Mutations in a minibinder against a bacterial LUD domain-containing protein

The target was a bacterial LUD domain-containing protein: MSLTTELVDWTHEQKCRKAVAALEKNGFTAVYCPSGREAFDYILTEAVDARSIGFGGSLSVVDLQVIDRLREMDKELLIHGLPGLSLEERVAIMRRQLTCDLFLTGTNALTLSGWLVNIDATGNRVASMFFGPRTVIVVAGRNKIVDGGVTEAIARVKEWASPPNARRLSYKTPCATTGFCSDCNSPDRICRITTVIDRNPRLTDLRVLVVNEDMGL

Starting binder: MTRLEEYKEYFEKRVKFYRETRPGLSKINIYYLAMDDVLQHIFLTGKIDEDPEAVDEFFNSYKQ

A model of the two together, with the target as the first chain:
Amino acid sequence: MSLTTELVDWTHEQKCRKAVAALEKNGFTAVYCPSGREAFDYILTEAVDARSIGFGGSLSVVDLQVIDRLREMDKELLIHGLPGLSLEERVAIMRRQLTCDLFLTGTNALTLSGWLVNIDATGNRVASMFFGPRTVIVVAGRNKIVDGGVTEAIARVKEWASPPNARRLSYKTPCATTGFCSDCNSPDRICRITTVIDRNPRLTDLRVLVVNEDMGL
Amino acid sequence: MTRLEEYKEYFEKRVKFYRETRPGLSKINIYYLAMDDVLQHIFLTGKIDEDPEAVDEFFNSYKQ
């Protein structure tokens, strides 16, 4: 392994650990995960005592491949994206996620000061992040860490996450074509809800797994 | 193109995309991501009320 690779790896670890320390200072439970394996193991351990498990549709969580293993456990899995469900069943599942024991999701951004910043369209994911589920586990890859404050985090989500998500979903927003946010008024605008969670919510056990790998988008 | 054909084509494109970009994911994870994409597409385009039968028929096509 080259010296340059070792120094970059050291820098990634330092940023992850700084984010963890900041999250802990803000009252969240936070865990440094050297890789996705530690996040996978953490989730499976927490799932043992959960009867119902909800999912926010996060690519970060799907990339861990926890769903396959959780299906082998005797749990109620609230997965609105599985095949074999009617539209009404999917919407009902999304509403039930608000009252599940354990909710698994990602985040759009995590500041080095320990704040979770998200921009959402439908709202089901962000609603479940701060109220409803007993325990929330947020999986945050190192690529989600932002070196600025909230204003910079929102800007980076709009510049780096929203355009590829709009393109992925075939929306007719300007950013899906140009790759740049123009703060549009398109009917297809996906940037409809902005949330900032800067302290652990009083009634939600919100836990953040900071993973020293790139996860999701 | 009918509304049903539009949803089927979109879903199949999303499945192909996830198979190509994440070849290590199991079929259940790929279908989950693709179905969630279709669901969000349908919600945000506001077309559910225009052809609710097409929406129902689409989801019934993938009960397995």

All structures and effects on binding were computed, not measured, and may be mistaken.

Q40M with F43L, in binder helix 2, was predicted to boost binding. M40 kept the backbone hydrogen bond to target Y171 and added packing against target L169, while L43 only grazed the hydrophobic patch F43 had covered (target L87, V91 and M94). New contacts nearby, including a bond from binder H41 to the target L169 backbone, may have outweighed that loss. This design became the template for further mutations.

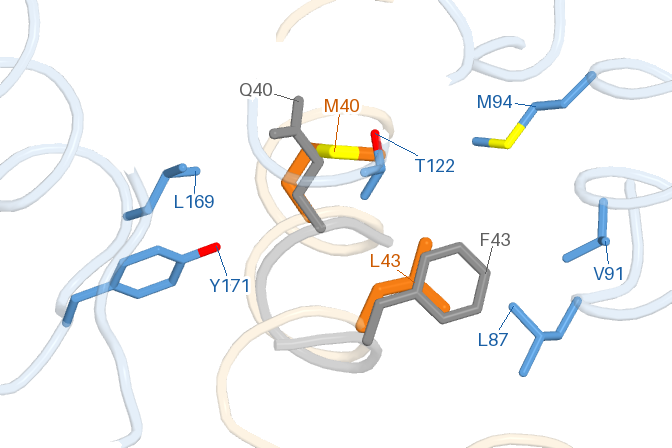
Q40M and F43L near target L87, M94, L169 and Y171, with old side chains gray, new ones orange and target residues blue. Only one of the repeated predictions is pictured each time, with dashes for its possible hydrogen bonds; the discussion ignores those that don't recur across predictions.

H41Y with L43Q, in the same helix, was computed to be unfavorable and was dropped. Y41 lay against target Y171 instead of bonding to target L169, and Q43 hydrogen-bonded to target T122. That bond may not have repaid the loss of a hydrophobic side chain and of binder M40's contacts.

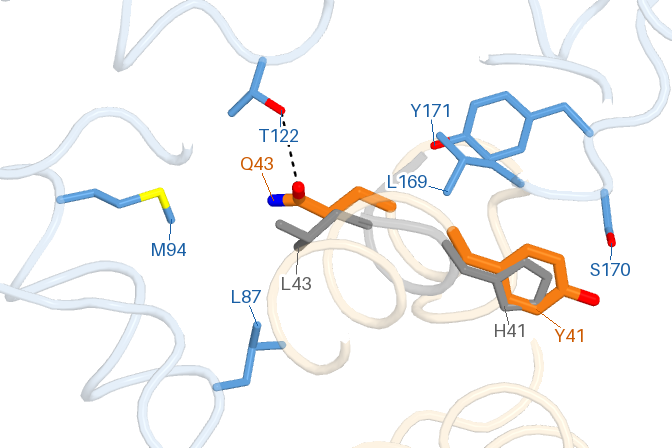
H41Y and L43Q near target T122, L169 and Y171.

Y31W in helix 2 and Y62H in the binder's tail were together predicted to be neutral, leaving the template unchanged. Either ring at position 31 rested on target P83, and position 62 bonded to target G84 through its backbone, which probably made the side chain less important.

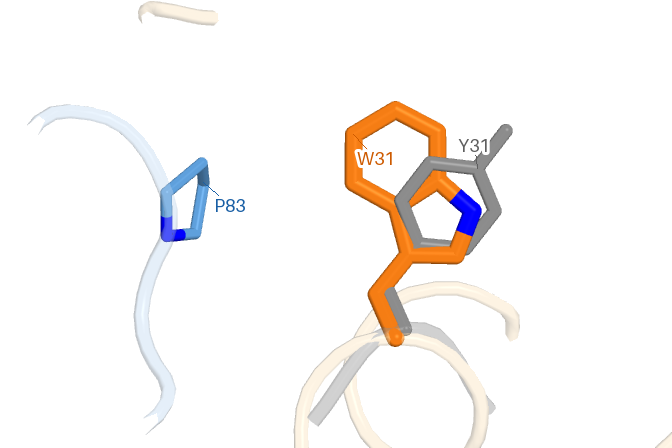
Y31W beside target P83.

The loop mutations G24R and K63T were predicted to be tolerated but were not kept. Position 24 hardly reached target Q65 in either form, and T63 loosened a seemingly dispensable contact with target G84.

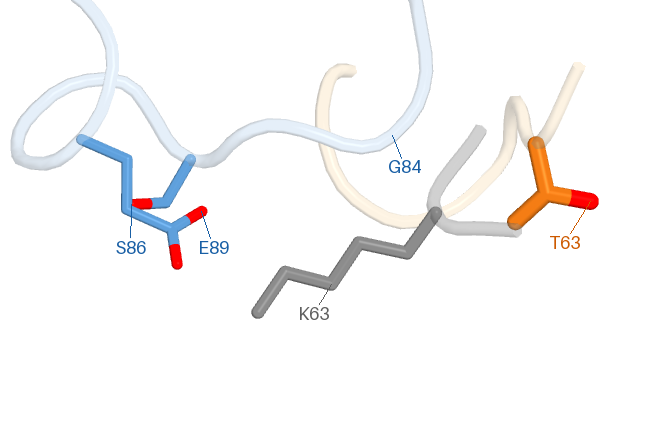
K63T near target G84, S86 and E89.

L33H with M35A, in helix 2, was predicted to diminish binding and was discarded. The more polar H33 still met target V62 but lost target L59, and the short A35 retained target G81 but not R90. Reduced hydrophobic packing was a plausible cause, though neither mutation was tested alone.

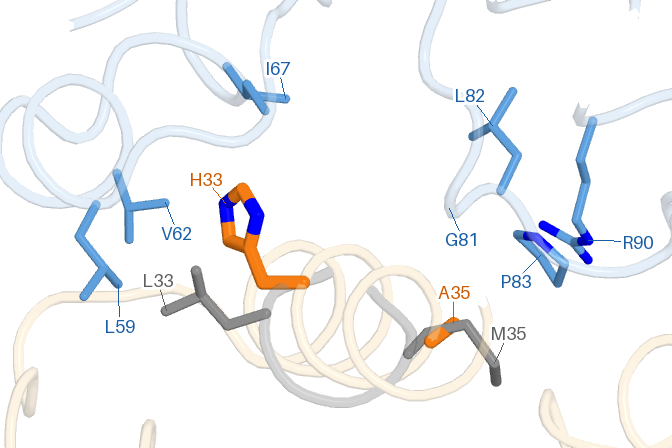
L33H and M35A near target L59, V62, G81 and R90.

R14Q, alone in helix 1, was predicted to be beneficial and entered the template. The arginine had pressed against target R168, so a neutral glutamine probably relieved repulsion between positive charges. Q14 itself made little contact, but binder F17 settled against target R168, and binder K13 and R22 gained hydrogen bonds to target S170 and G216, respectively. Binder Y10 and M40 gave up some contacts.

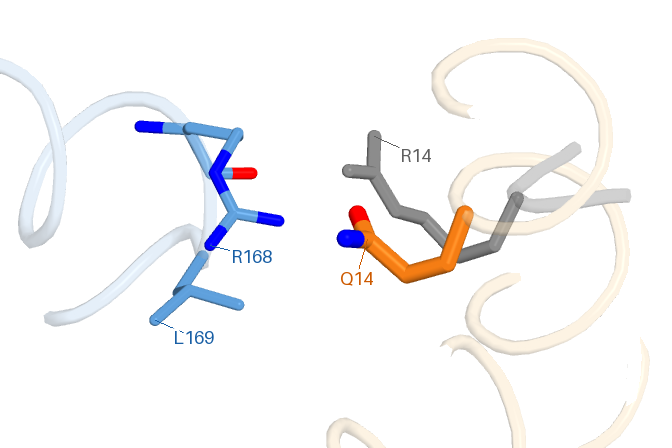
R14Q beside target R168 and L169.

Y18A in helix 1 with F59I in helix 3 was predicted to be severely damaging, so the template stood. Alanine removed the hydrogen bond to target R168, while I59 shifted from target L87 and R90 toward G84, L85 and S86. Losing either aromatic side chain, or both, could have explained the drop.

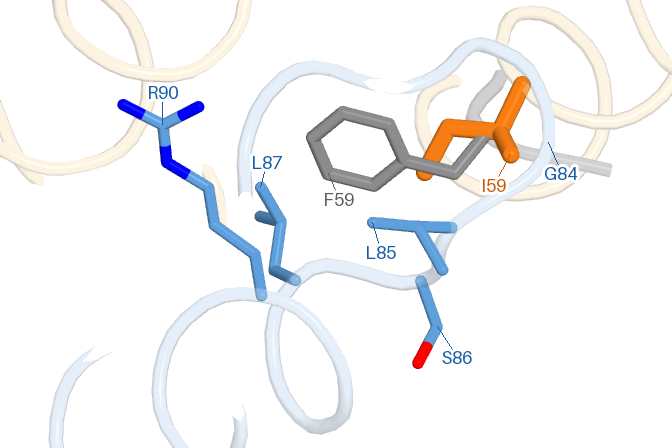
F59I near target G84, L85, S86, L87 and R90.

A design with Y10S in helix 1 and R22E in the following loop was computed to be neutral and was set aside. S10 lost the tyrosine's packing and hydrogen bond at target L169. E22 stayed against target L59 but replaced a salt bridge to target D63 with a like-charge pairing. The contacts did not explain why this cost so little.

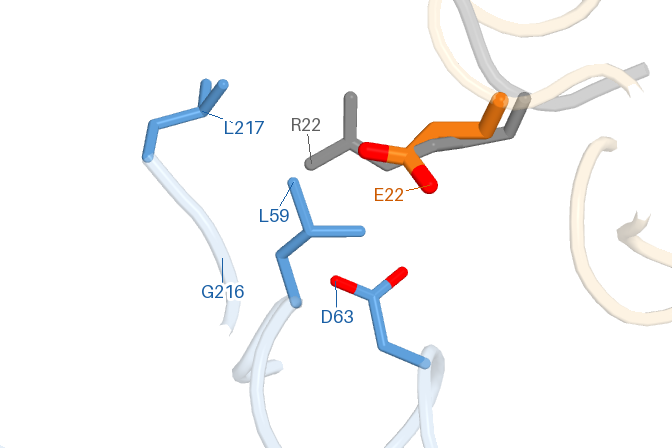
R22E near target L59, D63 and G216.

Y10M with H41Y was predicted to be advantageous, and both were carried forward. M10 gave up the hydrogen bond to target L169 and only brushed the surface, while Y41 kept the histidine's packing on target Y171 and added a backbone hydrogen bond to it. H41Y had fared worse alongside L43Q, suggesting that its partner mutation or the surrounding template mattered.

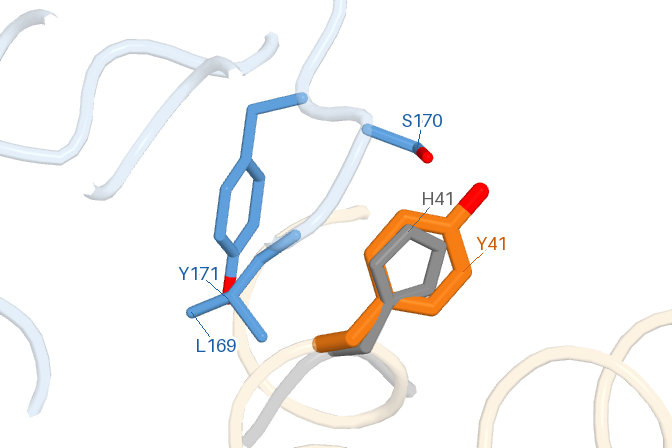
H41Y beside target L169, S170 and Y171.

L25K in the first loop and L33K in helix 2 were predicted to be tolerated, and the template kept its leucines. K25 traded packing on target V62 for a hydrogen bond to the target D63 backbone. K33 still lay across target L59 and V62, its long aliphatic stem perhaps standing in for leucine.

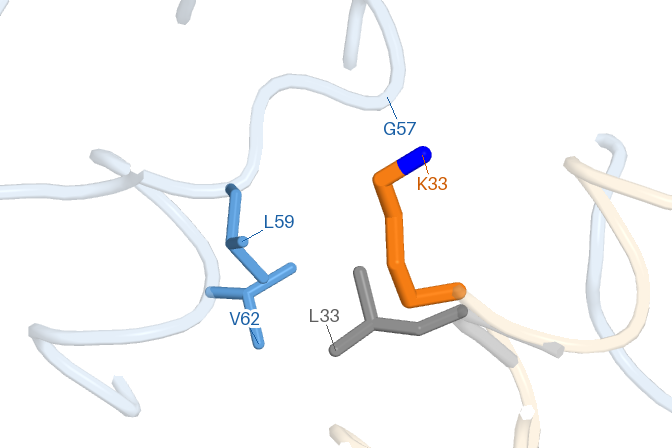
L33K near target G57, L59 and V62.

K13Q in helix 1 was computed to be neutral and was not adopted. In this template the lysine only skimmed target R168 and S170, so little was apparently lost when glutamine made no lasting contact.

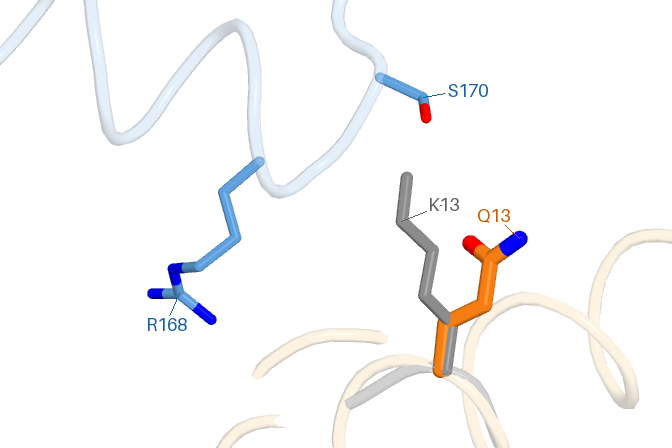
K13Q near target R168 and S170.

M35L with L44V, both in helix 2, was computed to be favorable and became the template. L35 packed against target P83 in place of G81 and R90. The smaller V44 left target A121, stayed on target Y171 and formed a backbone hydrogen bond to target R192. Less bulk may have let the backbone approach, but the two mutations' contributions could not be separated.

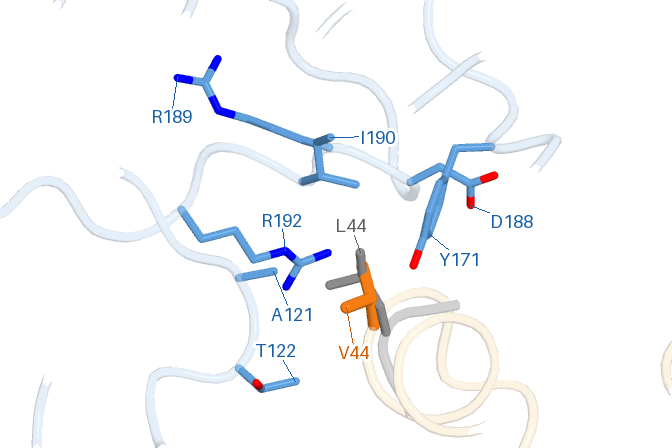
L44V near target A121, Y171 and R192.

K47V, in the loop after helix 2, was predicted to be neutral and was left out. Neither lysine nor valine engaged the target consistently, which fitted the lack of effect.

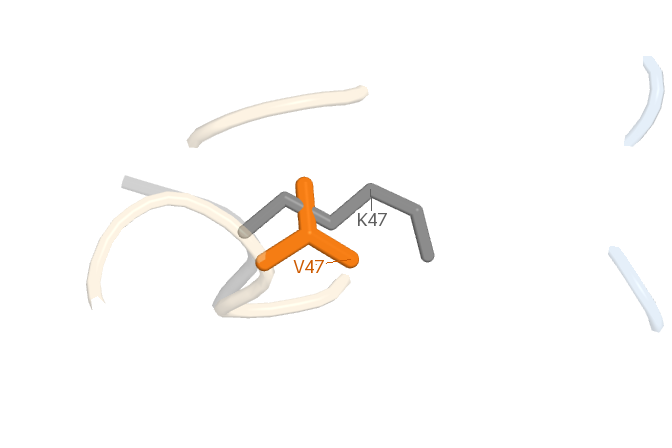
K47V, with no target residue close enough to draw.

Y18E in helix 1 with T45W in helix 2 was predicted to be strongly deleterious and was rejected. W45 added packing on target K172 and a hydrogen bond to target D188, but E18 lost the tyrosine's hold on target L59 and R168, forming no salt bridge despite its charge. Both designs lacking Y18 fell sharply, which pointed to that tyrosine without isolating it.

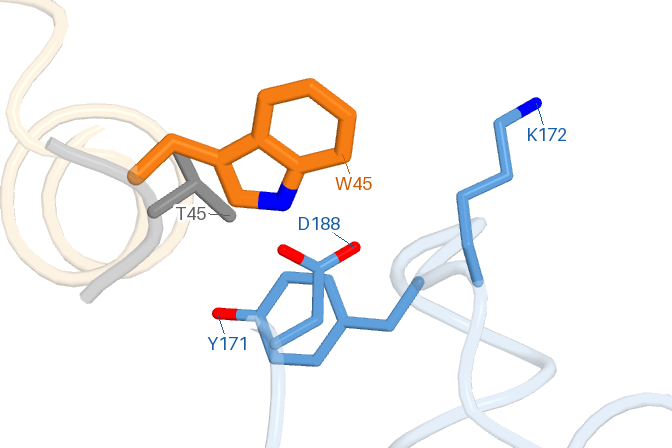
T45W beside target Y171, K172 and D188.

D37N in helix 2 was predicted to be tolerated, and the template stayed as it was. The amide kept the packing on target L169 but lost the salt bridge to target R168, suggesting that this charge pair contributed little overall.

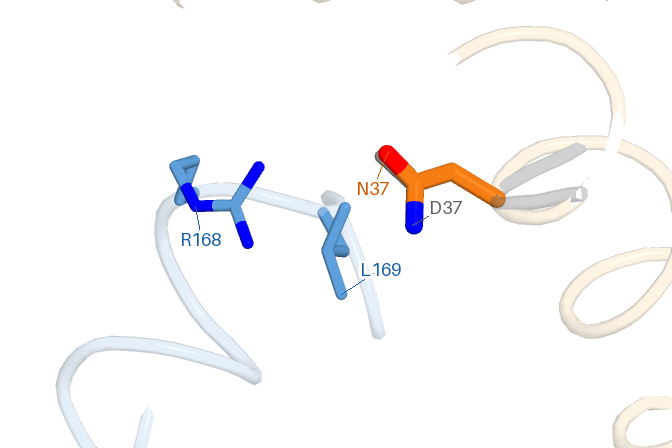
D37N beside target R168 and L169.

R22W in the first loop with V44Y in helix 2 was predicted to diminish binding greatly and was not retained. W22 lost the arginine's contacts with target L59, D63 and G216, and nearby binder L25 came away from target V62 and Q65. Y44 packed more widely, reaching target A121, T122 and I190, but lost the backbone bond to target R192. Either bulky ring may have disturbed how the binder sat.

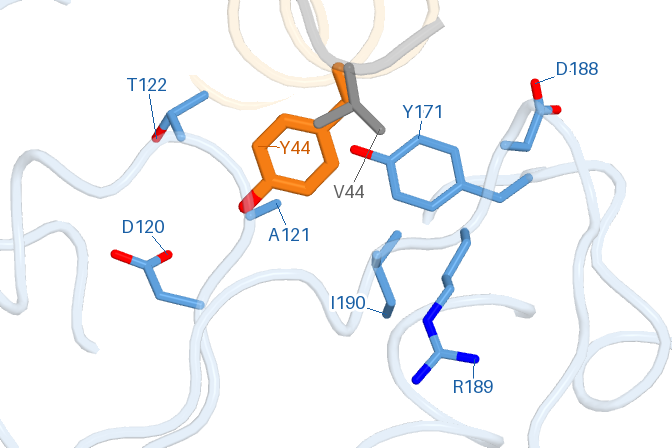
V44Y near target A121, T122, Y171 and I190.

The best design carried Y10M, R14Q, M35L, Q40M, H41Y, F43L and L44V, and was predicted to bind far better than the start: MTRLEEYKEMFEKQVKFYRETRPGLSKINIYYLALDDVLMYILVTGKIDEDPEAVDEFFNSYKQ

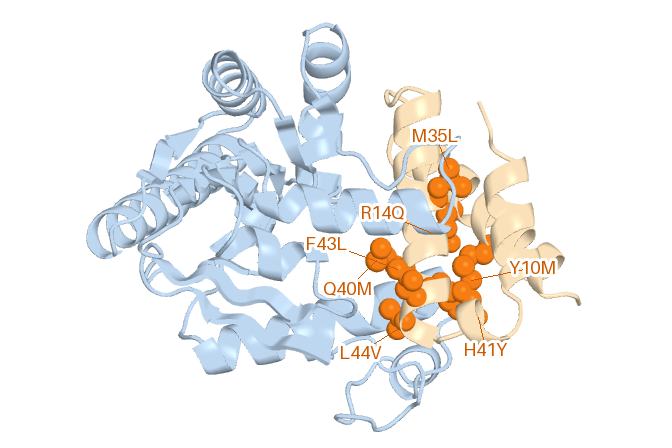
The final complex, with the target pale blue, the binder pale orange and side chains that differ from the start as orange spheres.

Overall, the predictions favored a binder whose helix 2 laid hydrophobic and aromatic side chains along the target. Binder Y32 and L33 covered the patch around target L59 and V62, while binder I28, Y31 and L35 met target P83. Binder M40 and L43 rested on target T122, and an aromatic Y41 and compact V44 combined packing on target Y171 with backbone hydrogen bonds. Binder N29 and D36, never varied, supplied hydrogen bonds to target D68 and H80, respectively.

Around target R168, the predictions favored neutral hydrogen-bonding and aromatic side chains, namely binder Q14, F17 and Y18, and disfavored a positive charge at position 14. On the less certain evidence of paired mutations, they also favored keeping binder Y18 and F59, and avoiding bulky rings at 22 and 44, histidine at 33, alanine at 35 and glutamine at 43.